# Mutating a minibinder against a blue copper protein

The target is a bacterial blue (type 1) copper domain-containing protein.

Target sequence: MASLTSIRGREVETKGSIPVKADKNEIAIADFSFSPKMFTVSPGATVTWINDDKVPHVISSADNQFQKSTLLQPEQSFSNTFAPGGTYSYFCSIHPRMTGKIIVK

Starting minibinder sequence: SMKEFVLSIIQDHITLVDYYIKLADDEDDRREFRRFRRRLVRFYEEAKRNGVSRDFLERLARFRPRMLPRLPEYVEEVARR

Folding the sequences together gives this model.
Amino acid sequence: MASLTSIRGREVETKGSIPVKADKNEIAIADFSFSPKMFTVSPGATVTWINDDKVPHVISSADNQFQKSTLLQPEQSFSNTFAPGGTYSYFCSIHPRMTGKIIVK
Amino acid sequence: SMKEFVLSIIQDHITLVDYYIKLADDEDDRREFRRFRRRLVRFYEEAKRNGVSRDFLERLARFRPRMLPRLPEYVEEVARR
């Protein structure tokens, strides 16, 4: 099976020379990290986390500012809509050094 | 509340252990996961019945370091109540 790592390699079409209309507001969970770690959205935006790791993760609000996810198995996703402006810190409750932030402004 | 937050964290670990019990292909590993699960359930039941105290948080941290990544902040919050 071709992996996203081969797509991420430079021999696969680099983004370089043309604009790419991408799905905005997506955060990848890979290599026990959130990418990007800090993500800025407008009020009312929906953010989607996609688990590209081969192990489960959880999206947990650091201060219970938004509803946590269930256990996200590989290839599963979780979405949340952020309306009030502010900074929403989160982490993986089973891998607690994995941290991230959503900035709504 | 802190009680509900801590219960949810313990539940996440129970759910993870159940996931690994299902994937295990070695009976010794499965037995160890089941033992670990029973201890997590006992922590869950204690918190549900008695709430979350400083002593409880410290015992949970000794059992599973880093389950509560902001332990000092949580201890301070409990002390203010």
């Amino acid at each position: 099976m071709a992996s996203l790592t081969s797509i991420r390699g430079r021999e696969v079409e680099t983004k370089g020379s043309i604009p790419v209309k991408a799905d905005k507001n997506e955060i990848a969970i890979a290599d026990f990290s959130f990418s990007p770690k800090m993500f800025t959205v407008s009020p009312g935006a929906t953010v989607t986390w996609i688990n590209d790791d081969k192990v489960p993760h959880v999206i947990s609000s650091a201060d219970n500012q938004f509803q946590k996810s269930t256990l996200l198995q590989p290839e599963q996703s979780f979405s949340n809509t952020f309306a009030p402006g502010g900074t929403y810190s989160y982490f993986c409750s089973i891998h607690p050094r994995m941290t991230g932030k959503i900035i709504v402004k | 509340s802190m009680k509900e937050f801590v219960l949810s964290i313990i539940q996440d670990h129970i759910t993870l252990v159940d996931y690994y019990i299902k994937l295990a292909d070695d009976e010794d590993d499965r037995r160890e996961f089941r033992r670990f699960r029973r201890r997590l359930v006992r922590f869950y039941e204690e918190a549900k019945r008695n709430g979350v105290s400083r002593d409880f948080l410290e015992r949970l941290a000794r059992f599973r370091p880093r389950m509560l990544p902001r332990l000092p902040e949580y201890v301070e919050e409990v002390a203010r109540r």

All structures and outcomes here are computed predictions, unconfirmed by experiment.

1. Does the binder gain or lose affinity with L16Q? It is predicted to lose a great deal. In the starting design, our first template, L16 sits on helix 1 against the target's P56 and I94. With glutamine there, the binder cannot be placed reliably, probably because a polar amide is a poor partner for those hydrophobic side chains.

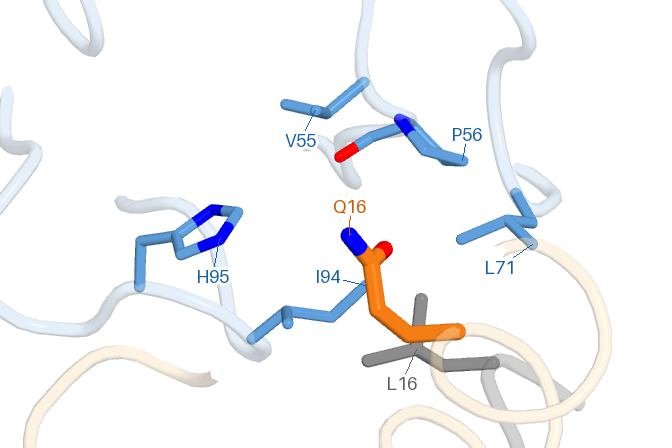
L16Q, with the old side chain gray, the new one orange, and target residues including P56, L71 and I94 blue. The close-ups each come from a single predicted structure, whose polar contacts are dashed; only those that persist from model to model count as bonds in the text.

2. Does Y19F weaken or strengthen the binder's grip? It greatly weakens the predicted grip. Y19, on helix 1, rests against the target's P56, L71 and Q73. Phenylalanine keeps the ring, yet the variant has no dependable binding position. That implicates the missing hydroxyl, although no modelled hydrogen bond explains its importance.

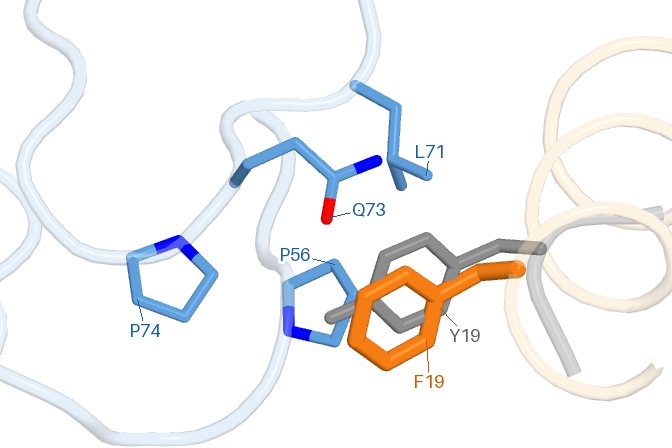
Y19F beside target residues P56, L71, Q73 and P74.

3. What is the verdict on P69D? It is predicted to be neutral, so the template stays. P69, on helix 3, touches the target's F91 and P96. Aspartate keeps the latter contact and forms a salt bridge with target R97, while binder R70 settles against target F91 and P96. The new charge pair brings no net benefit.

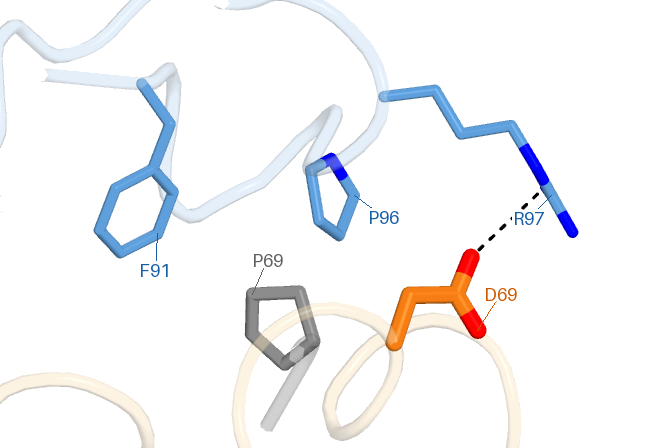
P69D with target residues F91, P96 and R97.

4. What happens to binding with L16A? Predicted binding decreases. Leucine's contacts with the target's P56 and I94 give way to an uncertain placement of the binder. Alanine is nonpolar and suits a helix, but its methyl group is probably too small to cover this patch.

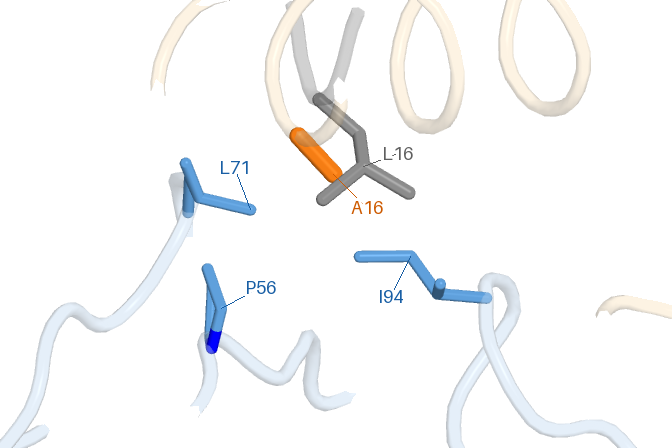
L16A with target residues P56, L71 and I94.

5. Is affinity gained or lost with R66E? It is lost in the prediction. R66, on helix 3, lies near the target's R97, so reversing its charge could in principle turn repulsion into attraction. Instead the binder shifts and the glutamate finds no lasting partner, leaving the cause of the loss unclear.

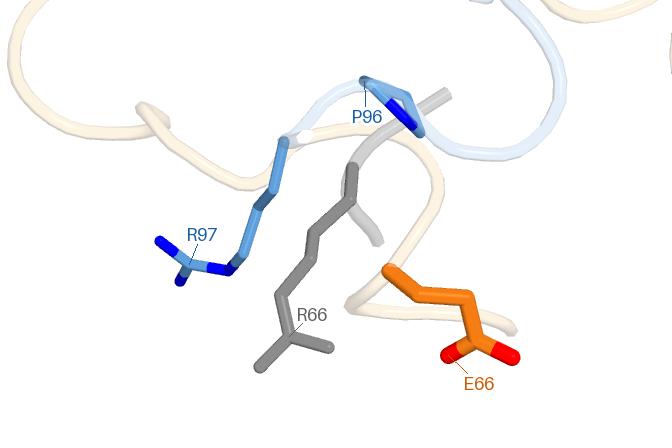
R66E near target residues P96 and R97.

6. Does D12N loosen or tighten the grip? The modelled grip becomes much looser. D12, on helix 1, touches the target's V58, forms a salt bridge with its K68 and hydrogen-bonds to its S93. Asparagine is similar in size but uncharged, and the variant has no reliable docking position, suggesting that the charge helps anchor the helix.

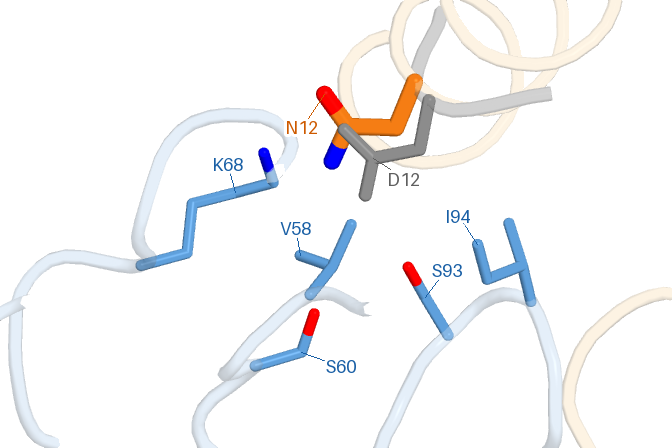
D12N laid onto the earlier design's pose, with target residues including V58, K68 and S93.

7. How does R70K fare? It is computed to be neutral and is not kept. Neither arginine nor lysine holds a contact with the target from this helix 3 position. The binder moves and brings its Y74 against target P96, without an overall gain.

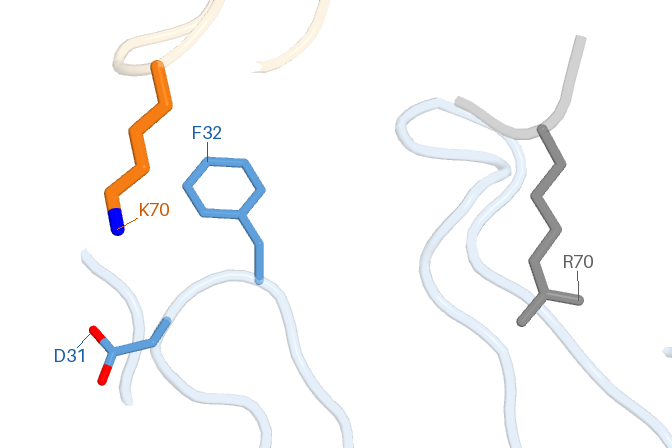
R70K with target residues D31 and F32, the old binder laid onto the new pose.

8. If we introduce P69A, what happens to binding? Predicted binding increases greatly, and this variant becomes the template. Alanine gives up proline's contacts with target F91 and P96, but the binder repositions and its R64 hydrogen-bonds to the backbone of target I94. Alanine may let helix 3 settle more favorably. Removing proline seems insufficient by itself, since aspartate here brings no gain.

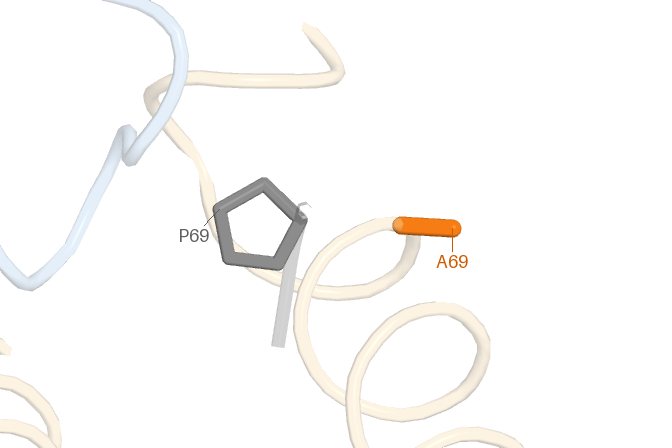
P69A, with the old binder laid onto the new pose and no target residue close enough to draw.

9. Does the L68A variant gain or lose affinity? Its expected affinity falls sharply. L68, on helix 3, only grazes target I94, and alanine loses even that. The binder shifts, bringing its H13 against target I94 but losing its R64 hydrogen bond and the contact between its I9 and target S93. Leucine may act as a brace that positions other interface residues.

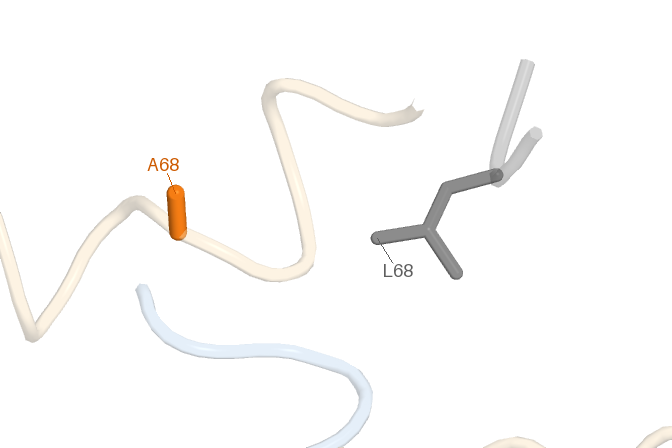
L68A, with the old binder laid onto the new pose and no target residue within drawing range.

10. Does K48R weaken or strengthen the hold on the target? It strengthens the predicted hold and joins P69A in the template. Neither side chain engages the target from this helix 2 position. Elsewhere, binder E77 now meets target F32, and binder R80 meets target D31 and F32. The effect appears indirect, and the contacts do not reveal how it arises.

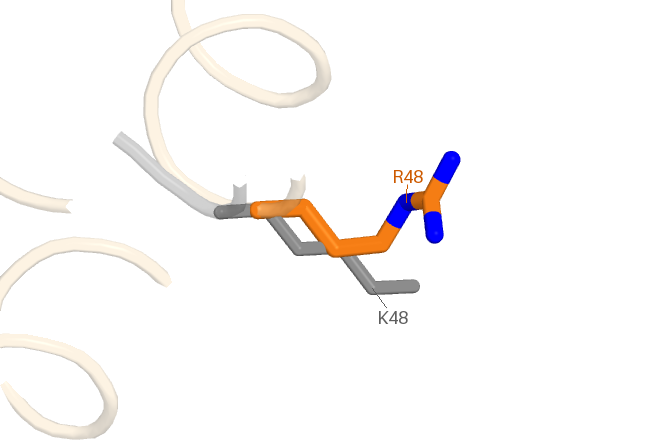
K48R, with no target residue near enough to show.

11. What is the verdict on L16I? It is predicted to be strongly detrimental. Isoleucine touches the same target residues as leucine does in this template: P56, L71 and I94. However, binder R64 loses its hydrogen bond to target I94, and binder R80 leaves target D31. Isoleucine branches closer to the backbone and is less comfortable in a helix, which may disturb the wider fit.

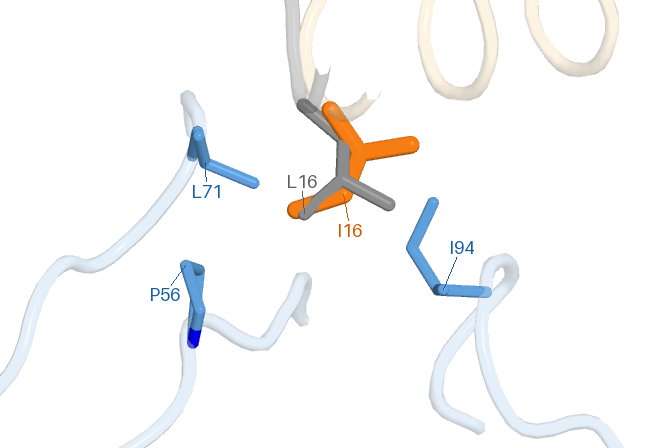
L16I among target residues P56, L71 and I94.

12. What does T15R do to binding? Computed binding decreases. T15, on helix 1, lies against target L71. Arginine keeps that contact but brings a positive charge close to target K68, and binder R80 loses touch with target D31 and F32. Repulsion beside the lysine that pairs with binder D12 is a plausible cause.

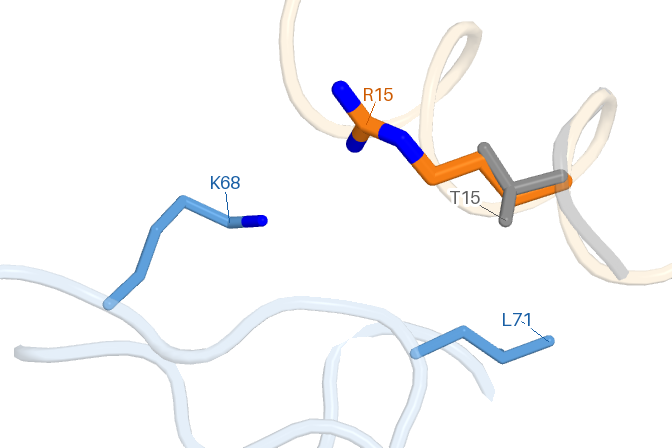
T15R beside target residues K68 and L71.

13. Does E77H raise or lower affinity? Neither: predicted affinity is about the same, and the template keeps glutamate. E77, on helix 3, leans on target F32, whereas histidine makes no persistent contact. This particular interaction therefore seems dispensable.

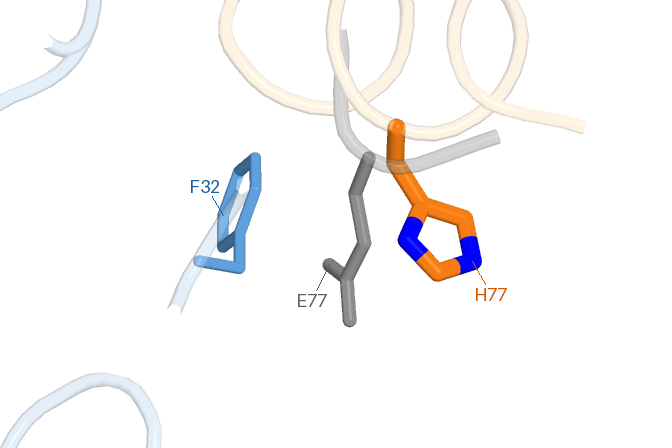
E77H with target residue F32.

14. Is the grip weaker or stronger with P72Y? It is predicted to be stronger, and the mutation enters the template. Proline makes no regular target contact from this helix 3 position. Tyrosine reaches the target's F32, V55 and H95 and hydrogen-bonds to that histidine, so its ring and hydroxyl seem well matched to a hydrophobic patch with a polar partner. Binder S8 also gains a hydrogen bond to target K68, while binder Y20 and L68 meet target P56 and I94, respectively. In exchange, binder D12 leaves target V58, and binder E73 gives up target V55 and H95.

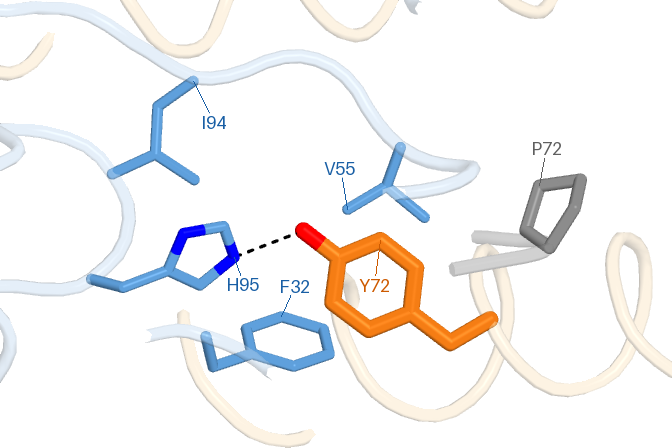
P72Y with target residues F32, V55, I94 and H95.

15. How does D12E turn out? It is detrimental in the prediction. Glutamate preserves the salt bridge to target K68 and the hydrogen bond to target S93, and adds contact with target V58. But binder F5, S8 and I9 lose their respective contacts with target F91, K68 and S93. The longer side chain may push the start of helix 1 away.

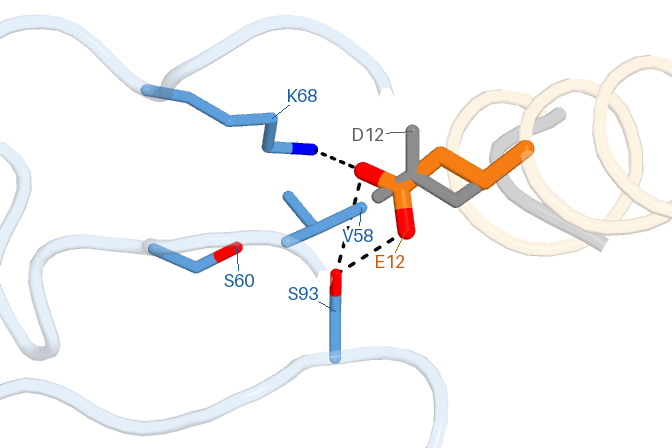
D12E with target residues V58, S60, K68 and S93.

16. What happens to binding with F5L? Predicted binding stays put, as does the template. F5, early in helix 1, rests on target F91, which leucine only brushes. Binder D12 regains target V58, while binder S8, I9 and V75 lose their contacts with target K68, S93 and V55, respectively. The pairing of aromatic rings appears to be optional.

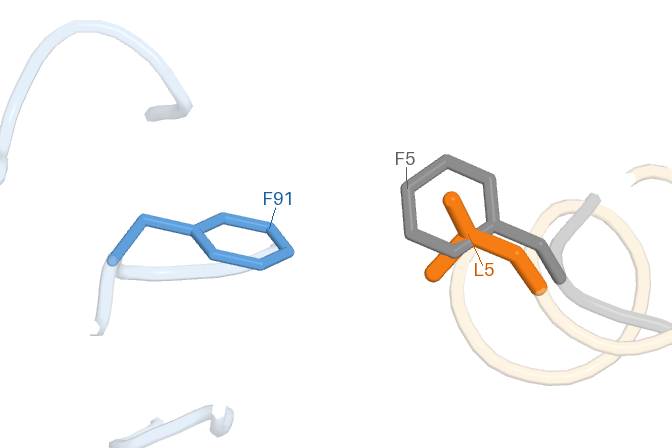
F5L beside target residue F91.

17. Does the binder gain or lose affinity with F5Q? Neither: modelled affinity is essentially unchanged, and F5 stays. Glutamine trades the contact with target F91 for a faint one with target A62, and binder S8 and I9 again lose target K68 and S93. Since both mutations at position 5 tolerate these losses, they are unlikely to explain the D12E result on their own.

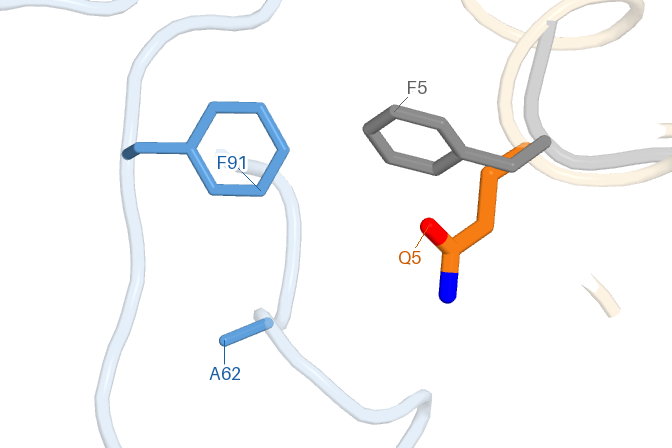
F5Q with target residues A62 and F91.

18. Does Y72L weaken or strengthen the grip? The expected grip hardly changes, so the template keeps tyrosine. Leucine only skims the target's F32 and V55 and lacks the hydrogen bond to its H95. The earlier gain from P72Y may therefore owe more to replacing proline with a sizable, helix-compatible residue than to tyrosine's specific contacts.

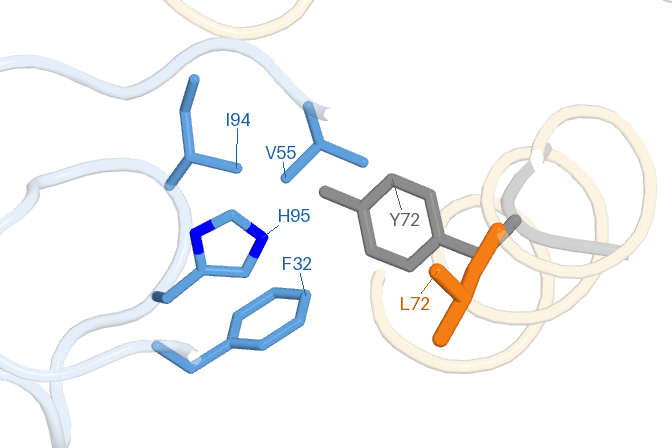
Y72L with target residues F32, V55, I94 and H95.

19. What is the verdict on L16Y? It is predicted to be neutral and is not carried forward. Tyrosine keeps leucine's contacts with the target's P56 and I94 and adds its L71 and H95, but binder Y72 loses both its packing and its hydrogen bond with that histidine. The site evidently has room for a ring, with gains and losses that may cancel.

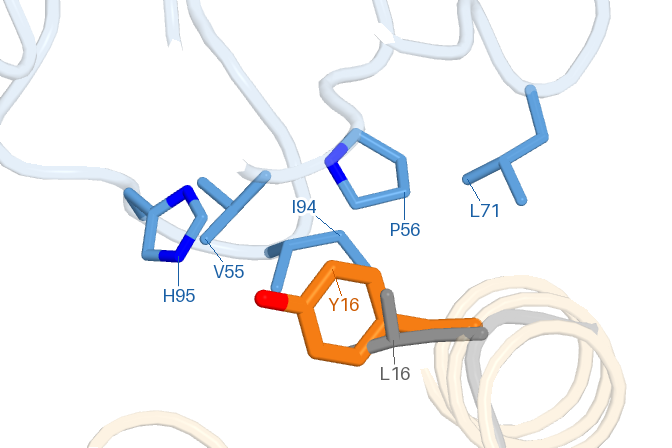
L16Y among target residues V55, P56, L71, I94 and H95.

The best design carries K48R, P69A and P72Y. It is predicted to bind far better than the starting design, and its interface is modelled with confidence.

Final sequence: SMKEFVLSIIQDHITLVDYYIKLADDEDDRREFRRFRRRLVRFYEEARRNGVSRDFLERLARFRPRMLARLYEYVEEVARR

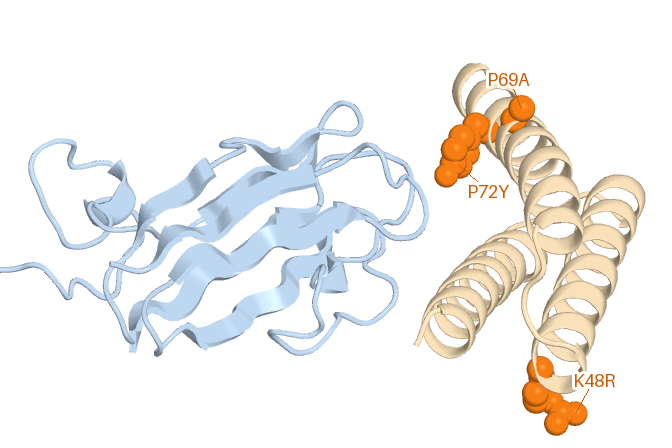
The final complex, with the target pale blue, the binder pale orange and side chains that differ from the start as orange spheres.

So what does this target want from a binder? The predictions favor an interface carried by positions 12, 16 and 19 of helix 1. Position 12 prefers aspartate, whose charge and short reach seem to suit target K68 and S93. Position 16 needs a substantial, largely hydrophobic side chain over target P56 and I94, with leucine and tyrosine both serving. Position 19 prefers tyrosine, hydroxyl included, against target P56, L71 and Q73.

On helix 3, the predictions favor leucine at 68, alanine at 69, and tyrosine or leucine in place of proline at 72, facing target F32 and V55. In the best design, binder R64 also reaches the backbone of target I94. Arginine at 48 appears to help from outside the interface, while binder positions 5, 70 and 77 tolerate the replacements tried.

The predictions argue against neutralizing or lengthening the binder's D12, putting glutamine, alanine or isoleucine at 16, removing the hydroxyl at 19, or trimming 68 to alanine. They also disfavor glutamate at 66 and arginine at 15, where its positive charge sits close to the target's K68.